The target is a type II toxin-antitoxin system death-on-curing family toxin from Francisella.

Target sequence: MILELIKTFSYTWFSLQSYDEQKFPKTDTTSDIDISIKNLYQDLQQLKADLINKKEANPLFAQEKSKGNLESIVNNVFQNVFGQELYPSVEEKSAHLLYFIIKNHPFNDGNKRSGAFAFIWLLQKF

Starting binder: SLTREEINKIYADRFDKAIDKFFKILIKIMKKDNGGGGDDDDDDDDFDEDDDEDPNLKLSPKNARKFARDLVKELMQIKRDYKKALKALQ

Every structure and outcome here was computed, with effects judged by comparing predicted interfaces rather than by measurement.

The first mutant put glutamine in place of the binder's Arg4, which had no stable contact, and lysine in place of Glu53, which lay against the target's Lys103. The pair was predicted to be neutral, so the starting design remained the baseline. Neither new residue engaged the target, suggesting that the Lys103 contact was dispensable.

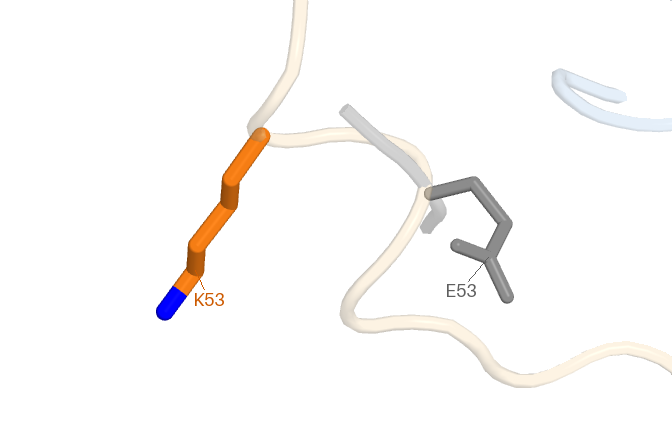
Lysine in place of Glu53, with the old binder overlaid and no target residue near enough to draw; close-ups show old side chains gray, new ones orange and target residues blue. Each close-up shows one of several predicted models, with close polar atoms joined by dashes; the description keeps to bonds found in a majority of the models.

Next came methionine in place of the binder's noncontacting Tyr11, serine in place of Glu53, and glutamate in place of Leu75, which touched the target's Trp13 and Ile120. This mutant was less likely to bind, by the model, and was dropped. Glu75 met the target's Phe9 instead, while the other new residues made no lasting contact. A carboxylate among hydrophobic side chains was the likeliest cost.

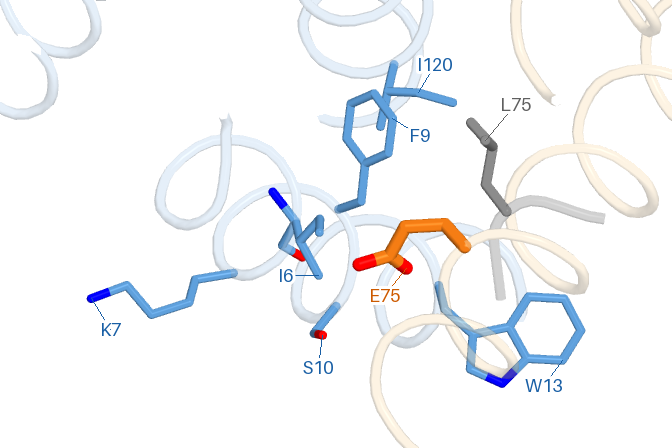
Glutamate in place of Leu75, near the target's Phe9, Trp13 and Ile120.

Lysine was then tried in place of both Leu26, in the binder's first helix, and Tyr82, in its third. They had rested on the target's Tyr99 and Leu3, respectively. The prediction was strongly deleterious, and the baseline stood. No reliable binding arrangement emerged, possibly because a charge was poorly accommodated at one of these nonpolar contacts.

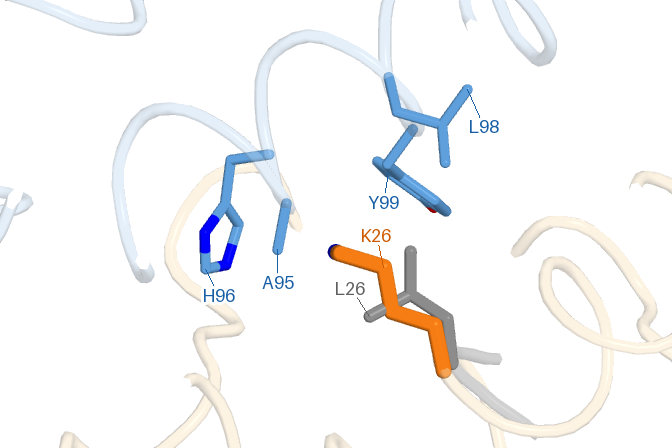
Lysine in place of Leu26, near the target's Ala95, Leu98 and Tyr99.

Another mutant combined lysine in place of Tyr82 with methionine in place of Ile19 and lysine in place of Ala68. Binder Ile19 had touched the target's Lys112 and Ala116, and Ala68 its Glu91 and Phe119. The combination was predicted to be beneficial, and all three edits entered the baseline. Met19 additionally reached the target's Leu98, while Lys68 added its Leu123 and a salt bridge to its Glu91. Lysine plausibly suited a site needing both a hydrocarbon stem and a positive tip, though no edit was isolated. Binder Lys82 still touched the target's Leu3, shifting suspicion for the previous result toward Lys26.

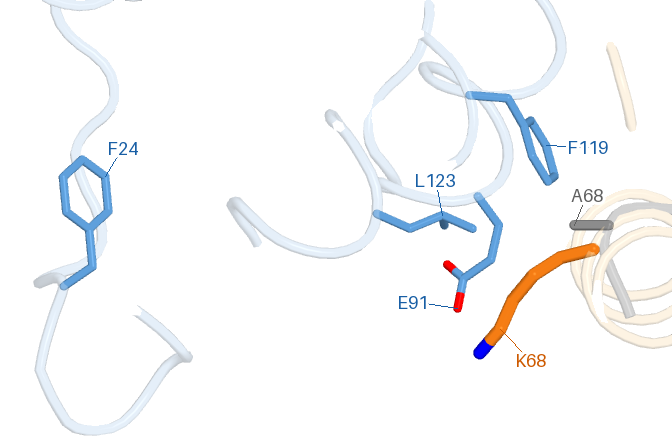
Lysine in place of Ala68, near the target's Glu91, Phe119 and Leu123.

Leucine went in place of the binder's Asn8, which grazed the target's Met1 and Glu56, and in place of Lys82, on the target's Leu3. These edits were predicted to be deleterious and were discarded. The binder shifted, with Leu8 meeting the target's Ile6 and Leu82 losing contact. Added hydrophobicity may have favored a poorer placement.

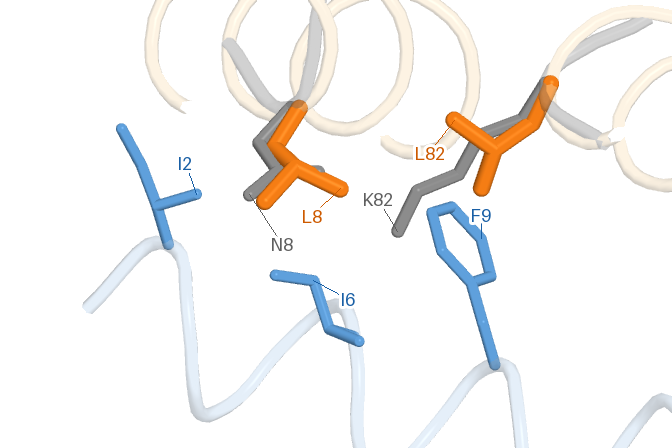
Leucines in place of Asn8 and Lys82, with the old binder overlaid, near the target's Ile2, Ile6 and Phe9.

The following mutant had glutamine in place of Asn8, tyrosine in place of Ile27 and isoleucine in place of Leu71. Binder Ile27 had brushed the target's Tyr99, and Leu71 had leaned on its Phe119. By the model, binding became much less likely, and nothing was kept. Gln8 hydrogen-bonded to the target's Glu56, Tyr27 met its Tyr99 and Ile71 retained its Phe119. Although the binder lost touch with the target's Leu3, the contacts hardly explained so large a drop.

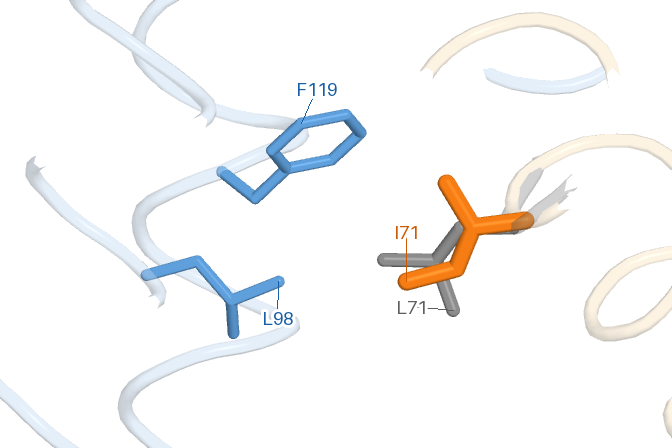
Isoleucine in place of Leu71, with the old binder overlaid, near the target's Leu98 and Phe119.

Tyrosine in place of Leu71 was then combined with glutamate in place of Asp16 and methionine in place of Phe23. Binder Asp16 had only skimmed the target's Ile2 and Lys112, whereas Phe23 lay against its Tyr99, Ile102 and Lys103. The set was predicted to be strongly deleterious and was rejected. The model found no convincing placement. Both mutants altering position 71 had fared badly, hinting that leucine's shape mattered there.

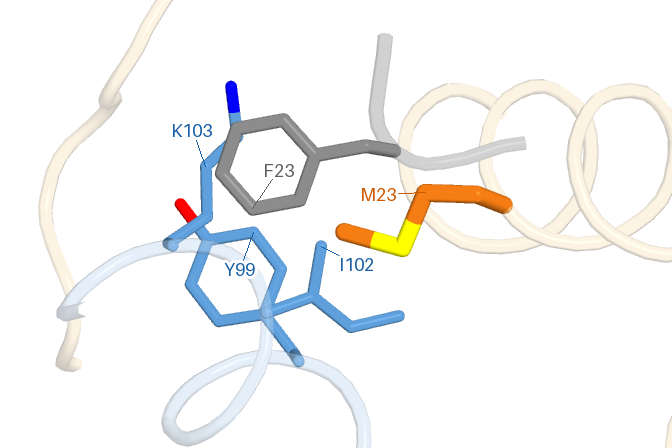
Methionine in place of Phe23, near the target's Tyr99, Ile102 and Lys103.

Next were glutamate in place of the binder's Ala12, lysine in place of Asp16, and glutamine in place of Lys68. Ala12 had touched the target's Met1 and Ile2, and Lys68 had formed the salt bridge to its Glu91. This mutant was far less likely to bind, by the model, leaving the baseline unchanged. Its position on the target was uncertain. Losing the bridge, crowding the alanine site or bringing positive charge near the target's Lys112 could each have contributed.

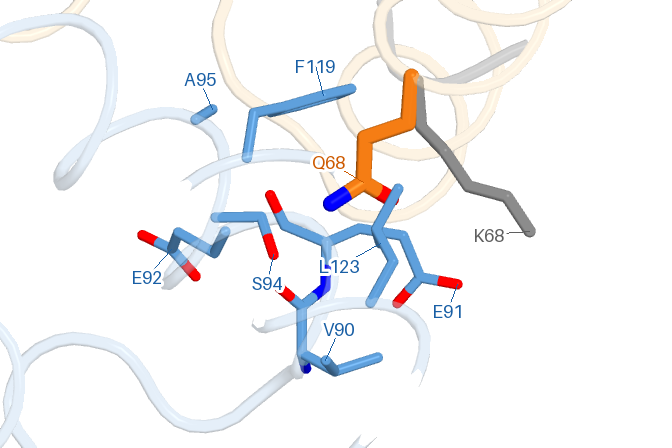
Glutamine in place of Lys68, overlaid on the earlier pose, near the target's Glu91, Phe119 and Leu123.

A further mutant carried tryptophan in place of the binder's noncontacting Ile7, isoleucine in place of Phe15 and tyrosine in place of Lys79. Phe15 had touched the target's Ile2, Ile6, Arg113 and Ala116, and Lys79 its Ile6 and Ser10, hydrogen-bonding to the latter. The predicted effect was neutral, and the edits were not retained. Trp7 stayed clear, Ile15 met the target's Met1 and Ile2, and Tyr79 its Leu3 and Lys7. This region apparently allowed alternative packing.

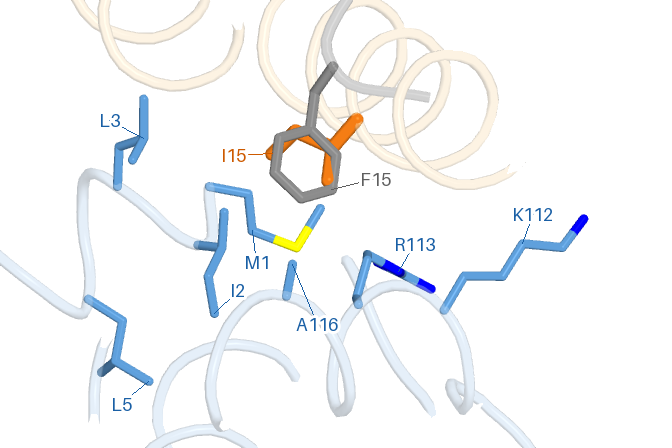
Isoleucine in place of Phe15, near the target's Met1, Ile2, Arg113 and Ala116.

Methionine in place of the binder's Phe23, on the target's Tyr99, Ile102 and Lys103, returned alongside serine in place of Lys79. The model rated this mutant more likely to bind, and it became the baseline. Met23 kept the target's Tyr99 and Ile102, and Ser79 touched its Leu3. Binder Ile27 also settled onto the target's Tyr99, and Lys82 formed a salt bridge with its Glu56. Slimmer side chains may have let their neighbors seat better. Met23 alone therefore seemed unlikely to explain its earlier mutant's poor result.

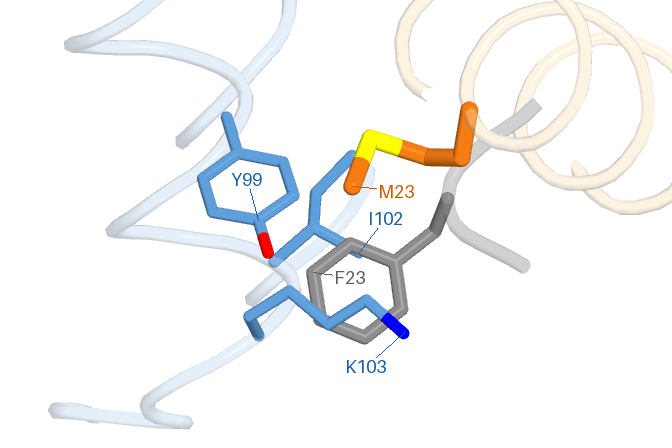
Methionine in place of Phe23, beside the target's Tyr99, Ile102 and Lys103.

Then came arginine in place of the binder's Leu26, tyrosine in place of Met76 and valine in place of Ser79. Leu26 had covered the target's Ala95 and Tyr99, Met76 its Ile6, and Ser79 its Leu3. A strongly deleterious effect was predicted, so the baseline held. The binder docked differently, with Arg26 hydrogen-bonded to the target's His105 and Ile102 backbone, and Tyr76 and Val79 beside its Glu91. As with lysine, charge at position 26 may have disrupted the original hydrophobic fit.

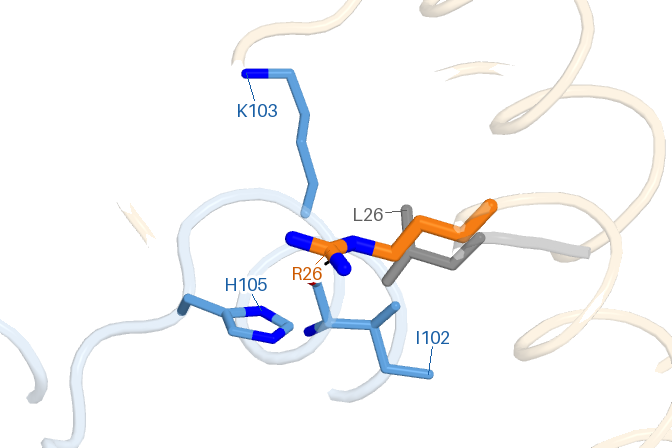
Arginine in place of Leu26, with the old binder overlaid, near the target's Ile102, Lys103 and His105.

Methionine in place of the binder's Leu57, whose backbone hydrogen-bonded to the target's His96, was paired with isoleucine in place of Val72, on the target's Trp13. The pair was predicted to be neutral and was set aside. The hydrogen bond survived, as suited a main-chain interaction. Ile72 moved to the target's Phe119, while binder Leu75 lost the target's Ile120, perhaps an even trade.

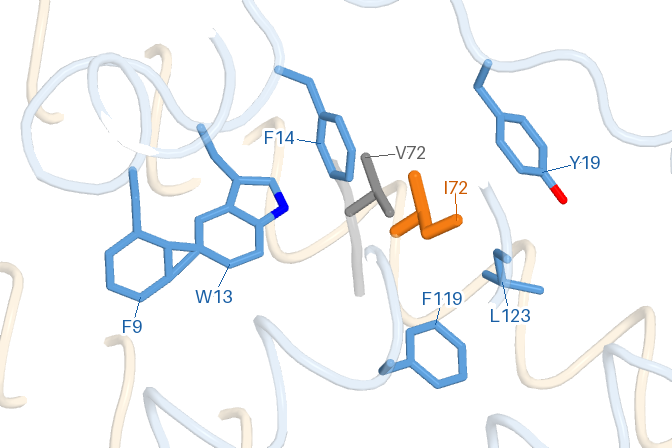
Isoleucine in place of Val72, near the target's Trp13, Phe119 and Leu123.

Isoleucine in place of Val72 recurred with aspartate in place of Pro55 and glutamate in place of Lys83, two binder residues without steady contacts. Binding was about as likely as before, by the model, and the baseline stayed. Asp55 gained a salt bridge to the target's Lys103, packing on its Phe100 and a backbone hydrogen bond to its Tyr87. Glu83 remained free, and Ile72 repeated its trade. The new polar contacts may have barely repaid the cost of shedding water.

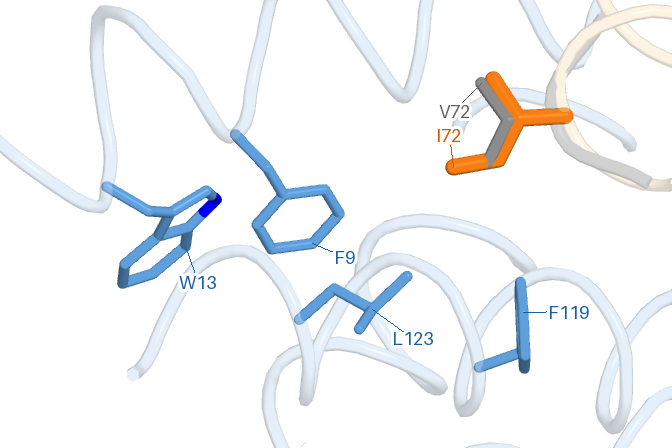
Isoleucine in place of Val72, near the target's Phe9, Trp13 and Phe119.

Another mutant joined isoleucine in place of Val72 and glutamate in place of Lys83 with leucine in place of the binder's noncontacting Ile78. It too was predicted to be neutral and was not adopted. Ile72 spanned the target's Trp13, Phe119 and Ile120, Leu78 reached its Leu3, and Glu83 paired with its Lys7. Binder Leu75 again lost the target's Ile120, so packing seemed redistributed rather than improved.

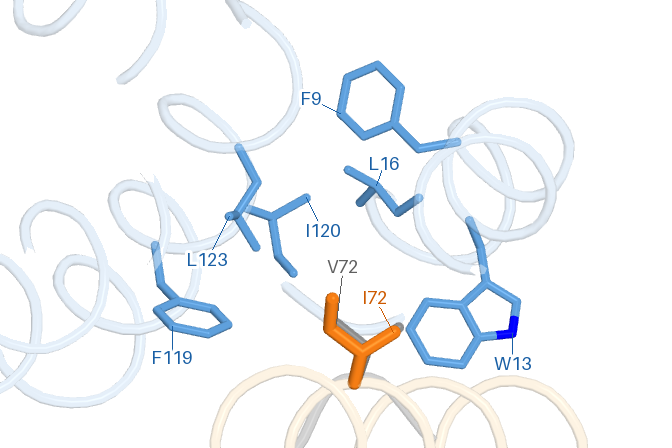
Isoleucine in place of Val72, near the target's Trp13, Phe119 and Ile120.

Proline in place of Gly37 and leucine in place of Glu53, neither then in steady contact, accompanied tyrosine in place of the binder's Lys82, the partner of the target's Glu56. The model judged this mutant less likely to bind, and it was discarded. Pro37 and Leu53 stayed off the target, while Tyr82 lay on its Leu3 and Ile6. The lost salt bridge was a plausible cause, although proline could also have disturbed the first helix.

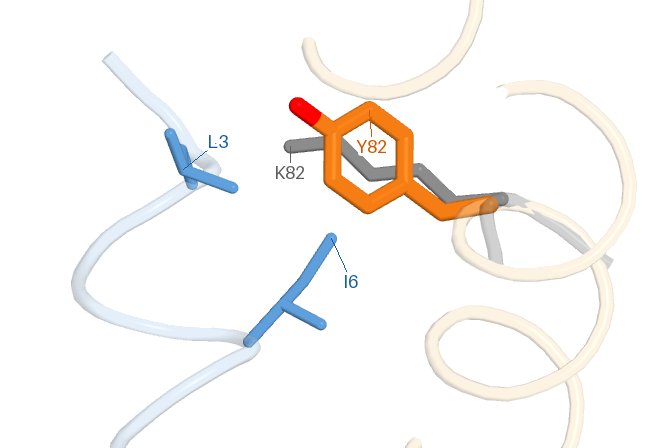
Tyrosine in place of Lys82, with the old binder overlaid, near the target's Leu3 and Ile6.

Isoleucine in place of the binder's Leu26, on the target's Ala95 and Tyr99, was tested with alanine in place of Val72, on its Trp13. The edits were predicted to be strongly deleterious and were rejected. Ile26 kept only the target's Ala95, Ala72 lost contact, and binder Leu75 left the target's Ile120. Earlier branching at 26 and a shorter side chain at 72 probably left hydrophobic surface uncovered.

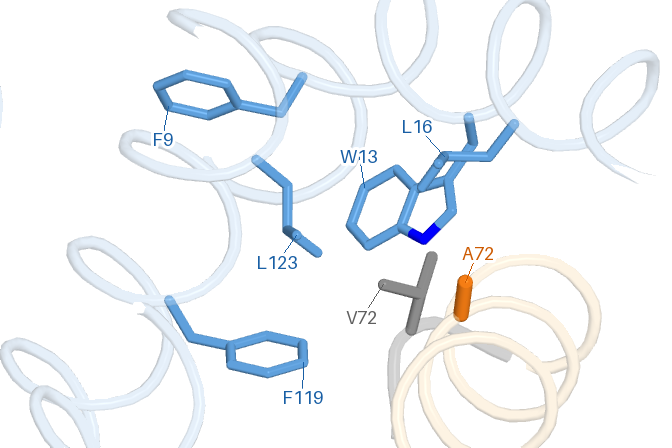
Alanine in place of Val72, near the target's Trp13, Leu16 and Phe119.

The best design overall carried Met19, Met23, Lys68, Ser79 and Lys82. By the model, it was far more likely to bind than the start, with a confidently predicted interface.

Final binder: SLTREEINKIYADRFDKAMDKFMKILIKIMKKDNGGGGDDDDDDDDFDEDDDEDPNLKLSPKNARKFKRDLVKELMQISRDKKKALKALQ

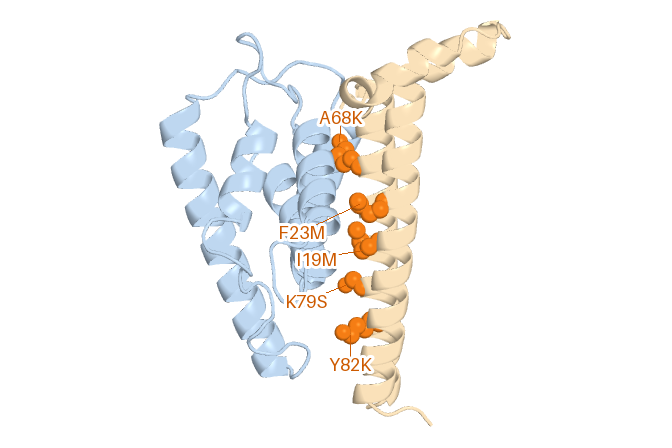
The final complex, with the target pale blue, the binder pale orange and changed side chains as orange spheres.

Overall, the predictions favored hydrophobic packing from two binder helices, flanked by complementary charges. In the first helix, Phe15 and Met19 covered the target's Ala116 region, while Met23, Leu26, Ile27 and Met30 gathered around its Tyr99. In the third, Phe67 and Leu71 met the target's Phe119, Leu75 its Ile120, and Val72 its Trp13, with isoleucine also tolerated at 72. Binder Lys68, Lys82 and Asp20 paired with the target's Glu91, Glu56 and Lys112, respectively, and small Ser79 fitted beside its Leu3.

Although edits were never tested singly, the predictions argued against replacing the binder's Leu26 or Leu71, putting charge at 75, shrinking 72 to alanine, or giving up the lysines at 68 and 82. Extra peripheral contacts alone brought no predicted gain.